# Tuning a minibinder against a DUF3800 domain-containing protein

A lone phenylalanine sits on a helix in the binding site of this DUF3800 domain-containing protein, with acidic residues and loops nearby and a basic helix farther along. Here a 79-residue minibinder is varied against that site. A computational model predicts every structure and binding change, and none is measured.

Target: MRVSIDDAGLGHVLGGGFIGLADEDVAGHTYLGEIPVECFKEDTFGKKLYLDRAWEIVSMGVKALGVSKSDVIYCCSGYVLDRARDELTKLGFNVKVESHAERQAHFLVEGALMDYLQGIGAPVAQLLPEGSNRARARNFRTLLKWAYADPNRMKYVNTGWNYFQRSRRA

Starting binder: DDDDELDEEDRRSFFSYFFRRARKLLAFYIRSLERARSSGDRRPFLNRQSRESFIRQLKYLLTRFLLFYLYVQKNEEKR

Computed backbone of the complex, before any changes:
């Protein structure tokens, strides 16, 4: 089996994170979990509980998909997966780290994020694919503007993230 | 506020993404069918789950495309 692991939502201003595992050869053979937004608030972000939650999801996904140590795992280089990658390597899994691969798990978590944003009423139609700093900056402003338009939307905002307040580098 | 307007590069970027994504979805589904044929086990790749997964991803792409198209149309009407 060839399996991919990816995350989404951790570069956006709204919501928690999504962690996905997907079989690269069998459509629908997937596992998806959410890291709740509460892990990314000002009072919780410094505790790095999102690393533990990501590993918990990956661990459950490896079991649910029946991933063996002879299988290949293509894991995204995203920092939220740092513990999961380390733990899988320590357990003897065959982990290959990738930075920009558009694997099945990428599409799984991308869809999960967009479904989440649509469900809370965010302006998904205005969002661009994040292939450049310009697109990322525009998406950030669009979502932040939406969130600040209604005080009840602040519960969705990832207020604990440093890069939430930083410029991105190309 | 002024930086929120769509330009030609933004529209091109979206449609390029949509077509690349649709092409990859189709290639994945074809690979899944070919793998079932090679293994002699047709059930995992042709079963209801695999078909439903393909349809779900296709609906996602068509919905994204339609929503963006309507957003572009609305902005052109404001011009």
């Amino acid at each position: 089996m060839r399996v991919s692991i990816d995350d989404a939502g951790l570069g956006h201003v709204l919501g928690g994170g999504f962690i996905g595992l997907a079989d690269e050869d069998v459509a629908g053979h997937t596992y998806l979990g959410e890291i709740p937004v509460e892990c990314f608030k000002e009072d919780t972000f410094g505790k790095k509980l999102y690393l533990d939650r990501a590993w918990e999801i990956v661990s459950m996904g490896v079991k649910a998909l029946g991933v063996s140590k002879s299988d290949v795992i293509y894991c995204c280089s995203g920092y939220v997966l740092d513990r999961a990658r380390d733990e899988l390597t320590k357990l003897g899994f065959n982990v290959k780290v990738e930075s920009h691969a558009e694997r099945q798990a990428h599409f799984l978590v991308e869809g999960a994020l967009m479904d989440y944003l649509q469900g809370i009423g965010a302006p998904v139609a205005q969002l661009l694919p994040e292939g450049s700093n310009r697109a990322r900056a525009r998406n950030f402003r669009t979502l932040l503007k939406w969130a600040y338009a209604d005080p009840n939307r602040m519960k969705y905002v990832n207020t604990g993230w440093n890069y939430f307040q930083r410029s991105r580098r190309a | 506020d002024d930086d929120d307007e769509l330009d030609e590069e933004d529209r091109r970027s979206f449609f390029s993404y949509f077509f690349r994504r649709a092409r990859k979805l189709l290639a994945f589904y074809i690979r899944s069918l070919e793998r079932a044929r090679s293994s002699g086990d047709r059930r995992p790749f042709l079963n209801r789950q695999s078909r439903e997964s393909f349809i779900r991803q296709l609906k996602y792409l068509l919905t994204r495309f339609l929503l963006f198209y309507l957003y572009v149309q609305k902005n052109e009407e404001k011009r």

Each trial makes one or more swaps in the reference, the best design so far.

## 1. R21->K

R21, on binder helix 1, rests against the target's F107 and forms a salt bridge with E110. Introduced into the reference, R21->K produces a predicted loss in binding. Lysine keeps both partners and also reaches the target's E102 and H106, so the contacts do not explain the loss. R21 stays.

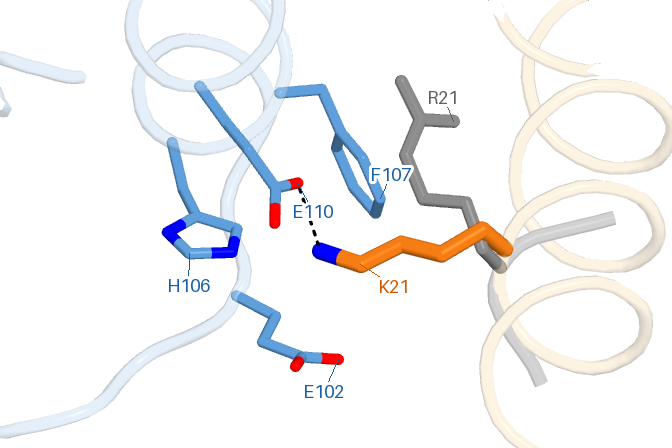
R21->K near the target's E102, H106, F107 and E110, with the old side chain gray, the new one orange and target residues blue. Each close-up shows one of several predicted models, with close polar atoms joined by dashes; the discussion ignores those that don't recur across predictions.

## 2. Y60->E, R64->W and Y71->W

On binder helix 3, Y60 covers the target's G111 and M114, R64 hydrogen-bonds to the V124 and L127 backbone, and Y71 meets Q126 and R138. These swaps likely make the binder far looser than the reference. The model cannot place the variant reliably, and no single swap can be blamed. All are dropped.

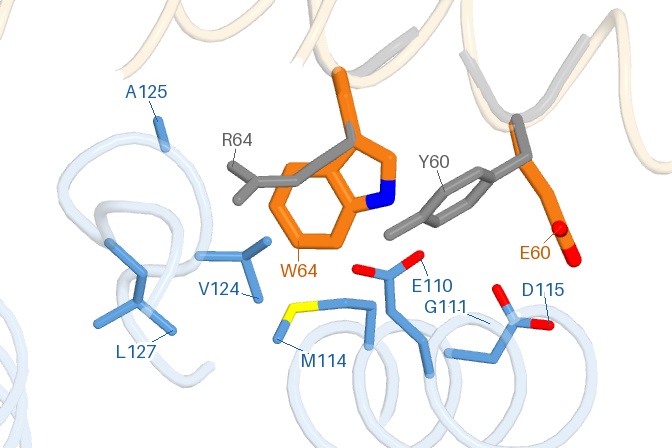
Y60->E and R64->W, laid onto the earlier pose near the target's G111, M114, V124 and L127.

## 3. D4->E

D4, in the binder's opening loop, pairs with the target's R141 and K145 and makes a backbone hydrogen bond with R138. Predicted binding after D4->E is about the same. Glutamate loses K145 but keeps the others, suggesting that either acid serves. The reference keeps D4.

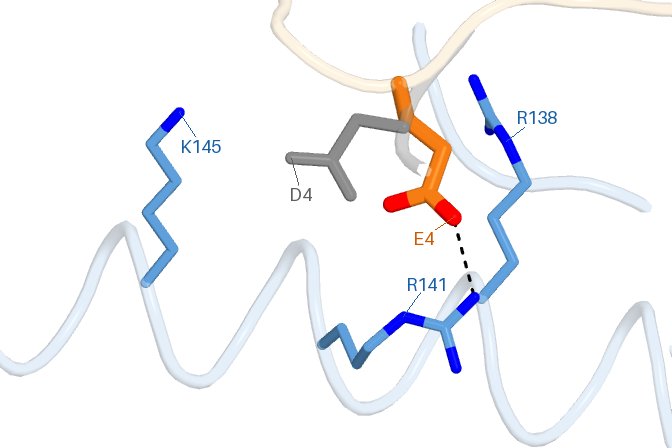
D4->E beside the target's R138, R141 and K145.

## 4. Y71->V

The binder's Y71 lies against the target's Q126 and hydrogen-bonds to R138. The Y71->V variant is a weaker predicted binder than the reference. Valine touches A125 instead, probably lacking the reach and polar tip for the old partners. Y71 remains.

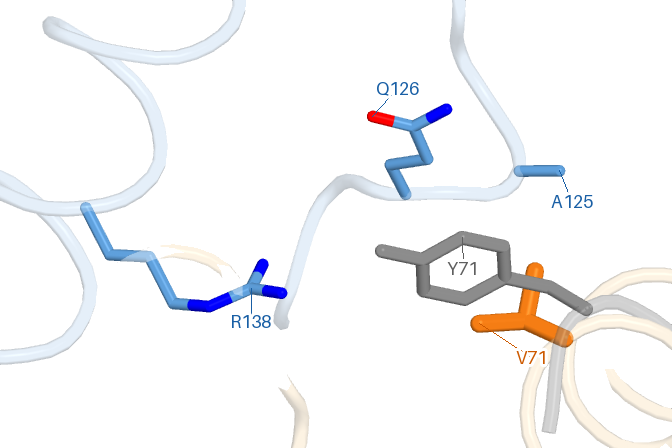
Y71->V with the target's A125, Q126 and R138.

## 5. L67->F

L67, on binder helix 3, sits against the target's A125. In the model, L67->F produces a loss in binding. Phenylalanine finds no further partner, and its rigid ring may fit less comfortably. Leucine is retained.

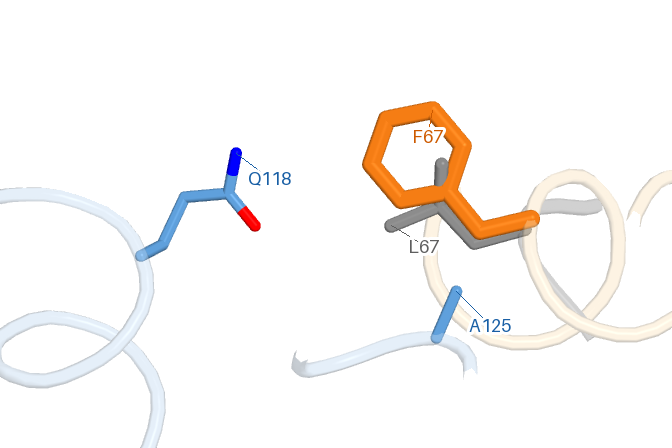
L67->F near the target's Q118 and A125.

## 6. S50->N

S50, on binder helix 3, hydrogen-bonds to the backbone of A27 in a target loop. S50->N likely makes the binder tighter. Asparagine lies against the target's G28 and H29, while the binder's S32 and P44 gain contact with V26. This broader fit may outweigh the lost hydrogen bond and a lost salt bridge from binder R35 to target D25. The variant becomes the reference.

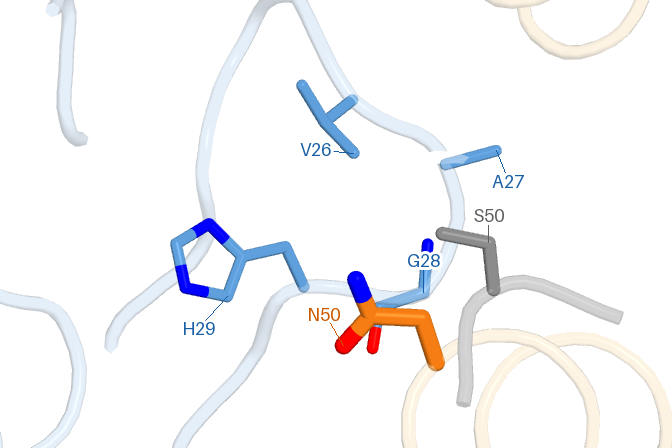
S50->N beside the target's V26 to H29, with the old binder laid onto the new pose.

## 7. L46->Q

L46, on binder helix 2, has no lasting contact with the target. Computed binding after L46->Q is weaker. Glutamine only grazes the target's V26 and A27, and the binder's S32, P44 and N50 each give up a contact with that loop. Leucine may help position these neighbors, and it stays.

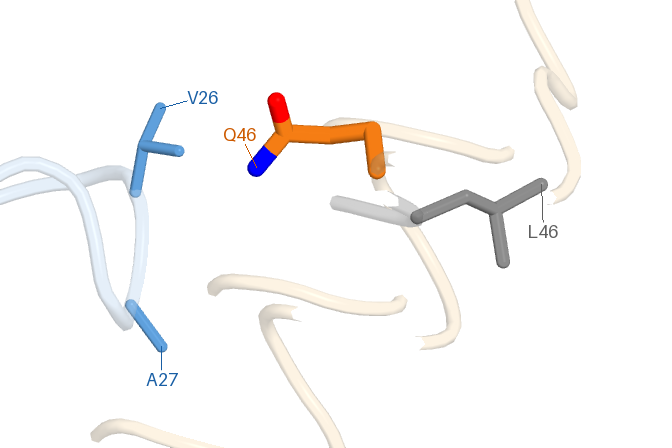
L46->Q near the target's V26 and A27.

## 8. L6->D

L6, in the binder's opening loop, leans on the target's R138. The L6->D variant is expected to bind more weakly than the reference. Aspartate forms a salt bridge with the target's R134, but the binder's D7 loses its own, and D4 loses its hydrogen bond to R138. Another acid seems mostly to reshuffle partners. The swap is discarded.

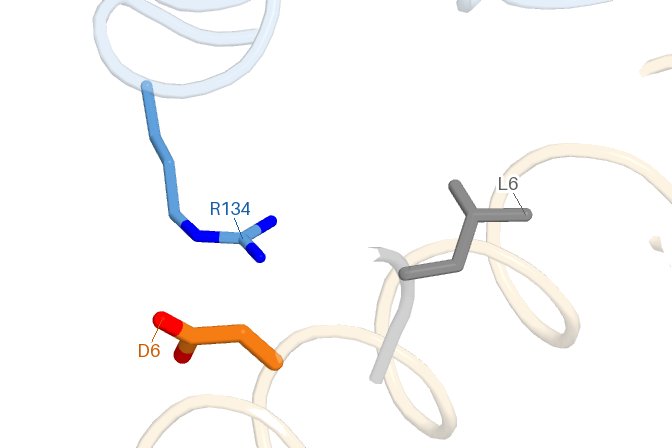
L6->D beside the target's R134, with the old binder laid onto the new pose.

## 9. K24->I

K24, on binder helix 1, forms a salt bridge with the target's E102. Introduced into the reference, K24->I produces a large predicted loss in binding. Isoleucine touches the target's F107, but that nonpolar contact apparently cannot replace a polar link to E102. K24 is kept.

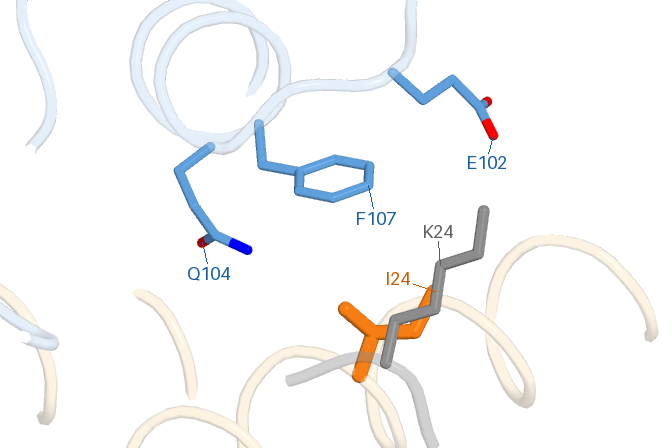
K24->I with the target's E102, Q104 and F107.

## 10. Y71->F

In the current reference, the binder's Y71 rests on the target's Q126. Y71->F likely makes the binder looser. The ring still meets Q126, so the contacts offer no explanation, though the losses with both valine and phenylalanine suggest that the hydroxyl matters. Tyrosine stays.

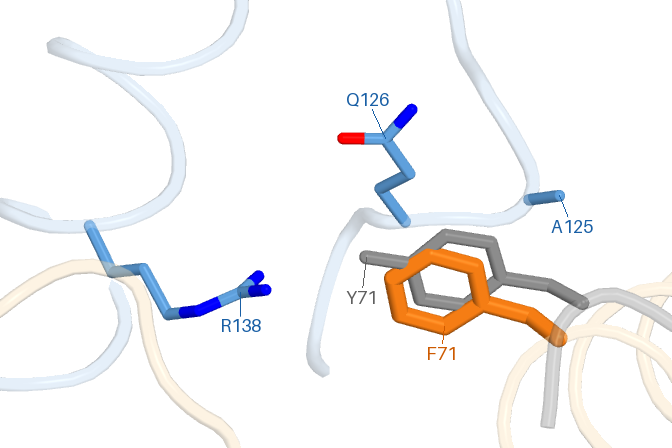
Y71->F near the target's A125, Q126 and R138.

## 11. F28->L, S32->F and F68->D

On binder helix 1, F28 spans the target's E24 to A27 and Q104, while S32 touches V26 and hydrogen-bonds to the A27 backbone. F68, on helix 3, meets the target's L128. Modelled binding after these swaps is far weaker.

Leucine only skims the target, the new phenylalanine lacks serine's hydrogen bond, and aspartate leaves L128 for P129. The binder's Y17 also loses the target's E110 and P129. Any of these could contribute, and the reference is unchanged.

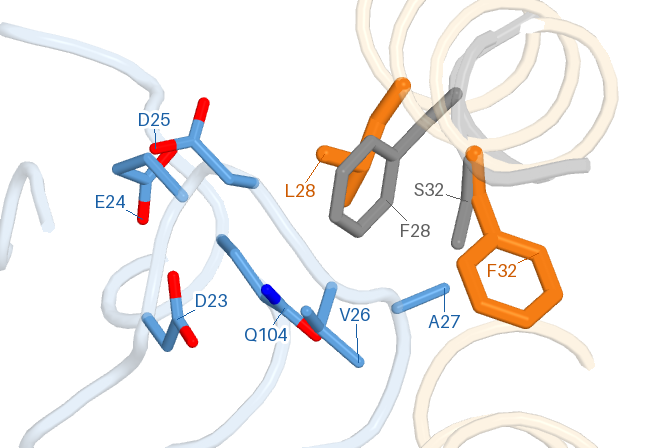
F28->L and S32->F beside the target's D23 to A27 and Q104.

## 12. S53->N

S53, on binder helix 3, touches the target's G28 and hydrogen-bonds to T30. The S53->N variant is a stronger predicted binder than the reference. Asparagine keeps both contacts and hydrogen-bonds to the G28 backbone, and the binder's R35 regains its salt bridge with D25. An amide plausibly suits the exposed backbone of a glycine. This is the new reference.

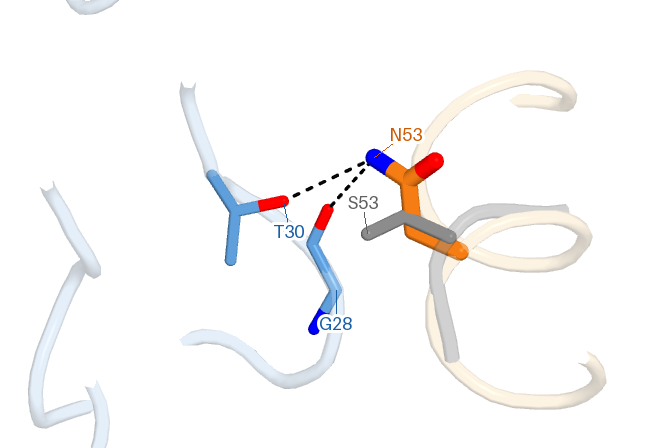
S53->N with the target's G28 and T30.

## 13. F54->A

F54, on binder helix 3, presses against the target's A27. F54->A produces a computed loss in binding. Alanine merely brushes the target's G28, and the binder's S32 loses V26. The ring probably fills space beside this loop, and it is retained.

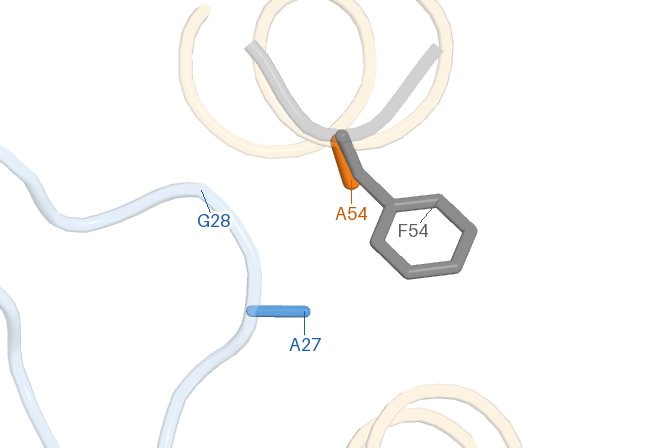
F54->A near the target's A27 and G28.

## 14. E5->A, F18->W and Y60->Q

The binder's loop residue E5 grazes the target's R134 and R138, F18 on helix 1 touches P129, and Y60 covers G111 and M114. Together these swaps likely make the binder tighter.

A5 hardly meets the target, and W18 has no persistent contact. Q60 keeps G111 and hydrogen-bonds to the target's D115, while the binder's R64 takes over M114. That hydrogen bond is a plausible cause, but no swap is tested alone. All three enter the reference.

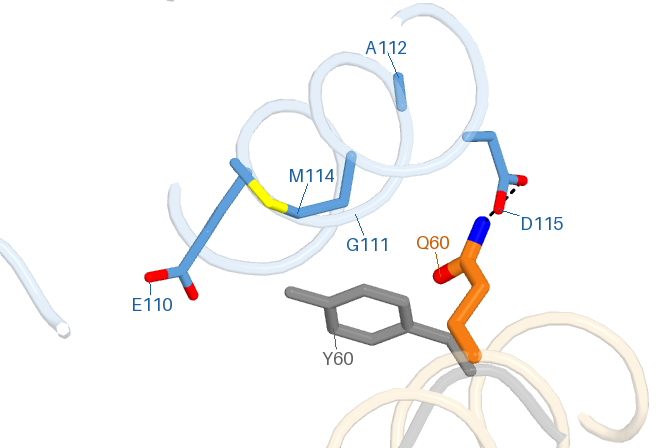
Y60->Q beside the target's G111, M114 and D115.

## 15. F28->A

The binder's F28 spreads across the target's E24 to A27 and Q104. Predicted binding after F28->A is about the same. Alanine keeps only Q104. The binder's R21 and K24 lose their salt bridges, but Y17 gains the target's H106 and F107, and K24 hydrogen-bonds to the E102 backbone. These shifts may compensate. F28 stays in the reference.

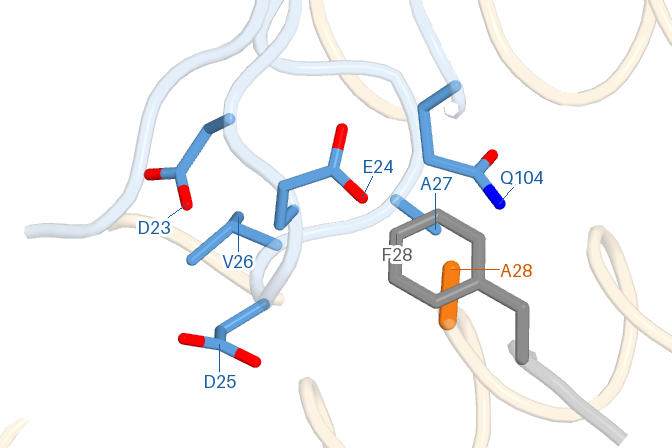
F28->A with the target's D23 to A27 and Q104.

## 16. L6->V

The binder's L6 now touches the target's L128 and R138. The L6->V variant is computed to bind much like the reference. Valine only brushes R138, so, given the aspartate result, nonpolar character may matter more here than size. L6 remains.

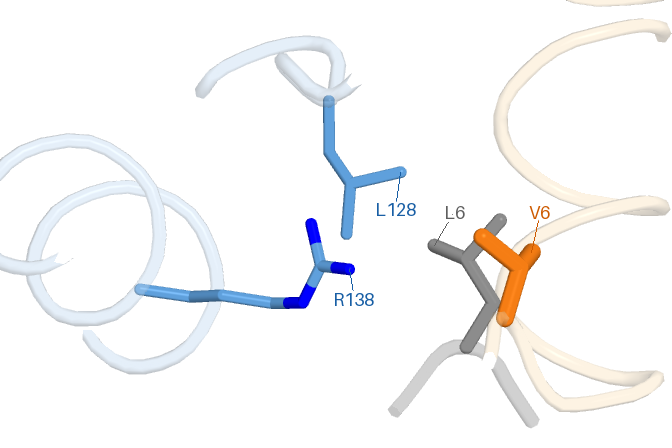
L6->V near the target's L128 and R138.

## 17. S32->T, L46->Q and Q57->M

The binder's S32 hydrogen-bonds to the target's D25 and A27 backbone, L46 makes no steady contact, and Q57 on helix 3 skims F107 and L108. Introduced together, these swaps produce a large predicted loss in binding.

Threonine keeps the bond to A27 but not D25, while Q46 and M57 add almost no contact. L46->Q fares poorly alone in trial 7 and may contribute, but the shares are unknown. None is carried forward.

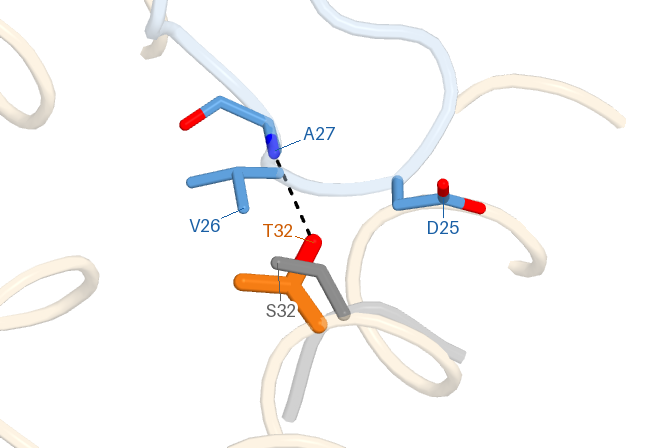
S32->T beside the target's D25, V26 and A27.

## 18. D3->K, R23->S and F28->A

The binder's loop residue D3 grazes the target's R141, R23 on helix 1 has no lasting partner, and F28 covers E24 to A27 and Q104. These swaps likely make the binder neither tighter nor looser. K3 makes a backbone hydrogen bond with R141, S23 stays clear, and the neighboring contacts shift as in trial 15. Positions 3 and 23 therefore seem tolerant. The reference stands.

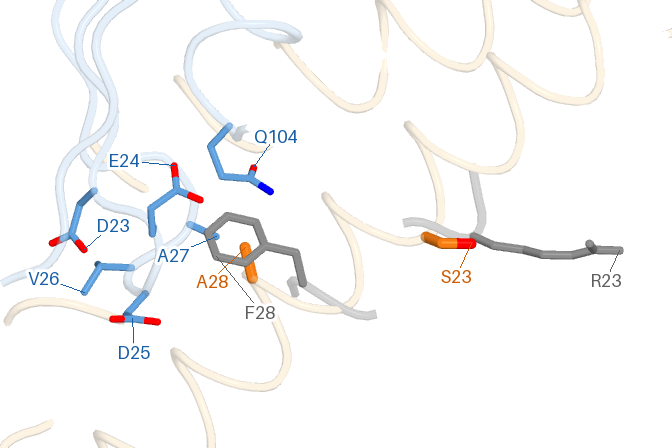
F28->A and R23->S, shown with the target's D23 to A27 and Q104.

## What this target wants

The best design comes from trial 14. It carries E5->A, F18->W, S50->N, S53->N and Y60->Q, and is predicted to bind far better than the start, with a confidently modelled interface.

Final binder: DDDDALDEEDRRSFFSYWFRRARKLLAFYIRSLERARSSGDRRPFLNRQNRENFIRQLKQLLTRFLLFYLYVQKNEEKR

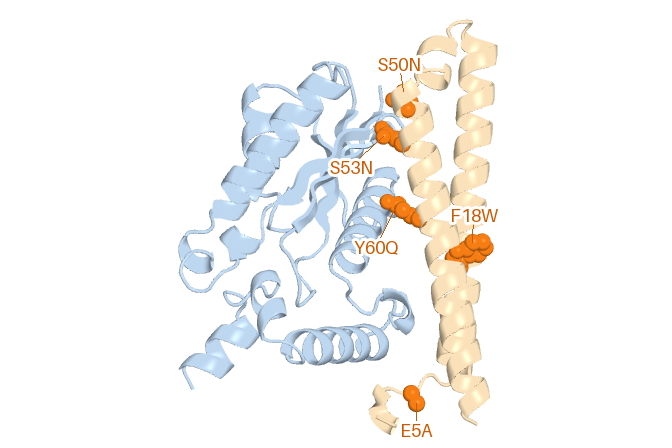
The final complex, with the target pale blue, the binder pale orange and the changed side chains as orange spheres.

Along the target's loop and strand from D25 to T30, the predictions favor asparagine over serine at binder positions 50 and 53, with bulky F54 beside A27 and L46 in apparent support. Binder S32 bonds to this backbone, and both combinations that replace it fare badly. F28 looks dispensable despite its broad contact.

Facing the target's E102, F107 and E110, the predictions favor arginine at binder position 21 and, especially, lysine at 24. On helix 3 they favor L67 against A125 and Y71 against Q126, while glutamine at 60, facing D115, is promising but never isolated. The target's R134 and R141 are met by acids at binder positions 4, 7 and 10, with a nonpolar residue preferred at 6.

The predictions argue against an extra acid at binder position 6, isoleucine at 24, glutamine at 46, alanine at 54, phenylalanine at 67, and removing the hydroxyl at 71.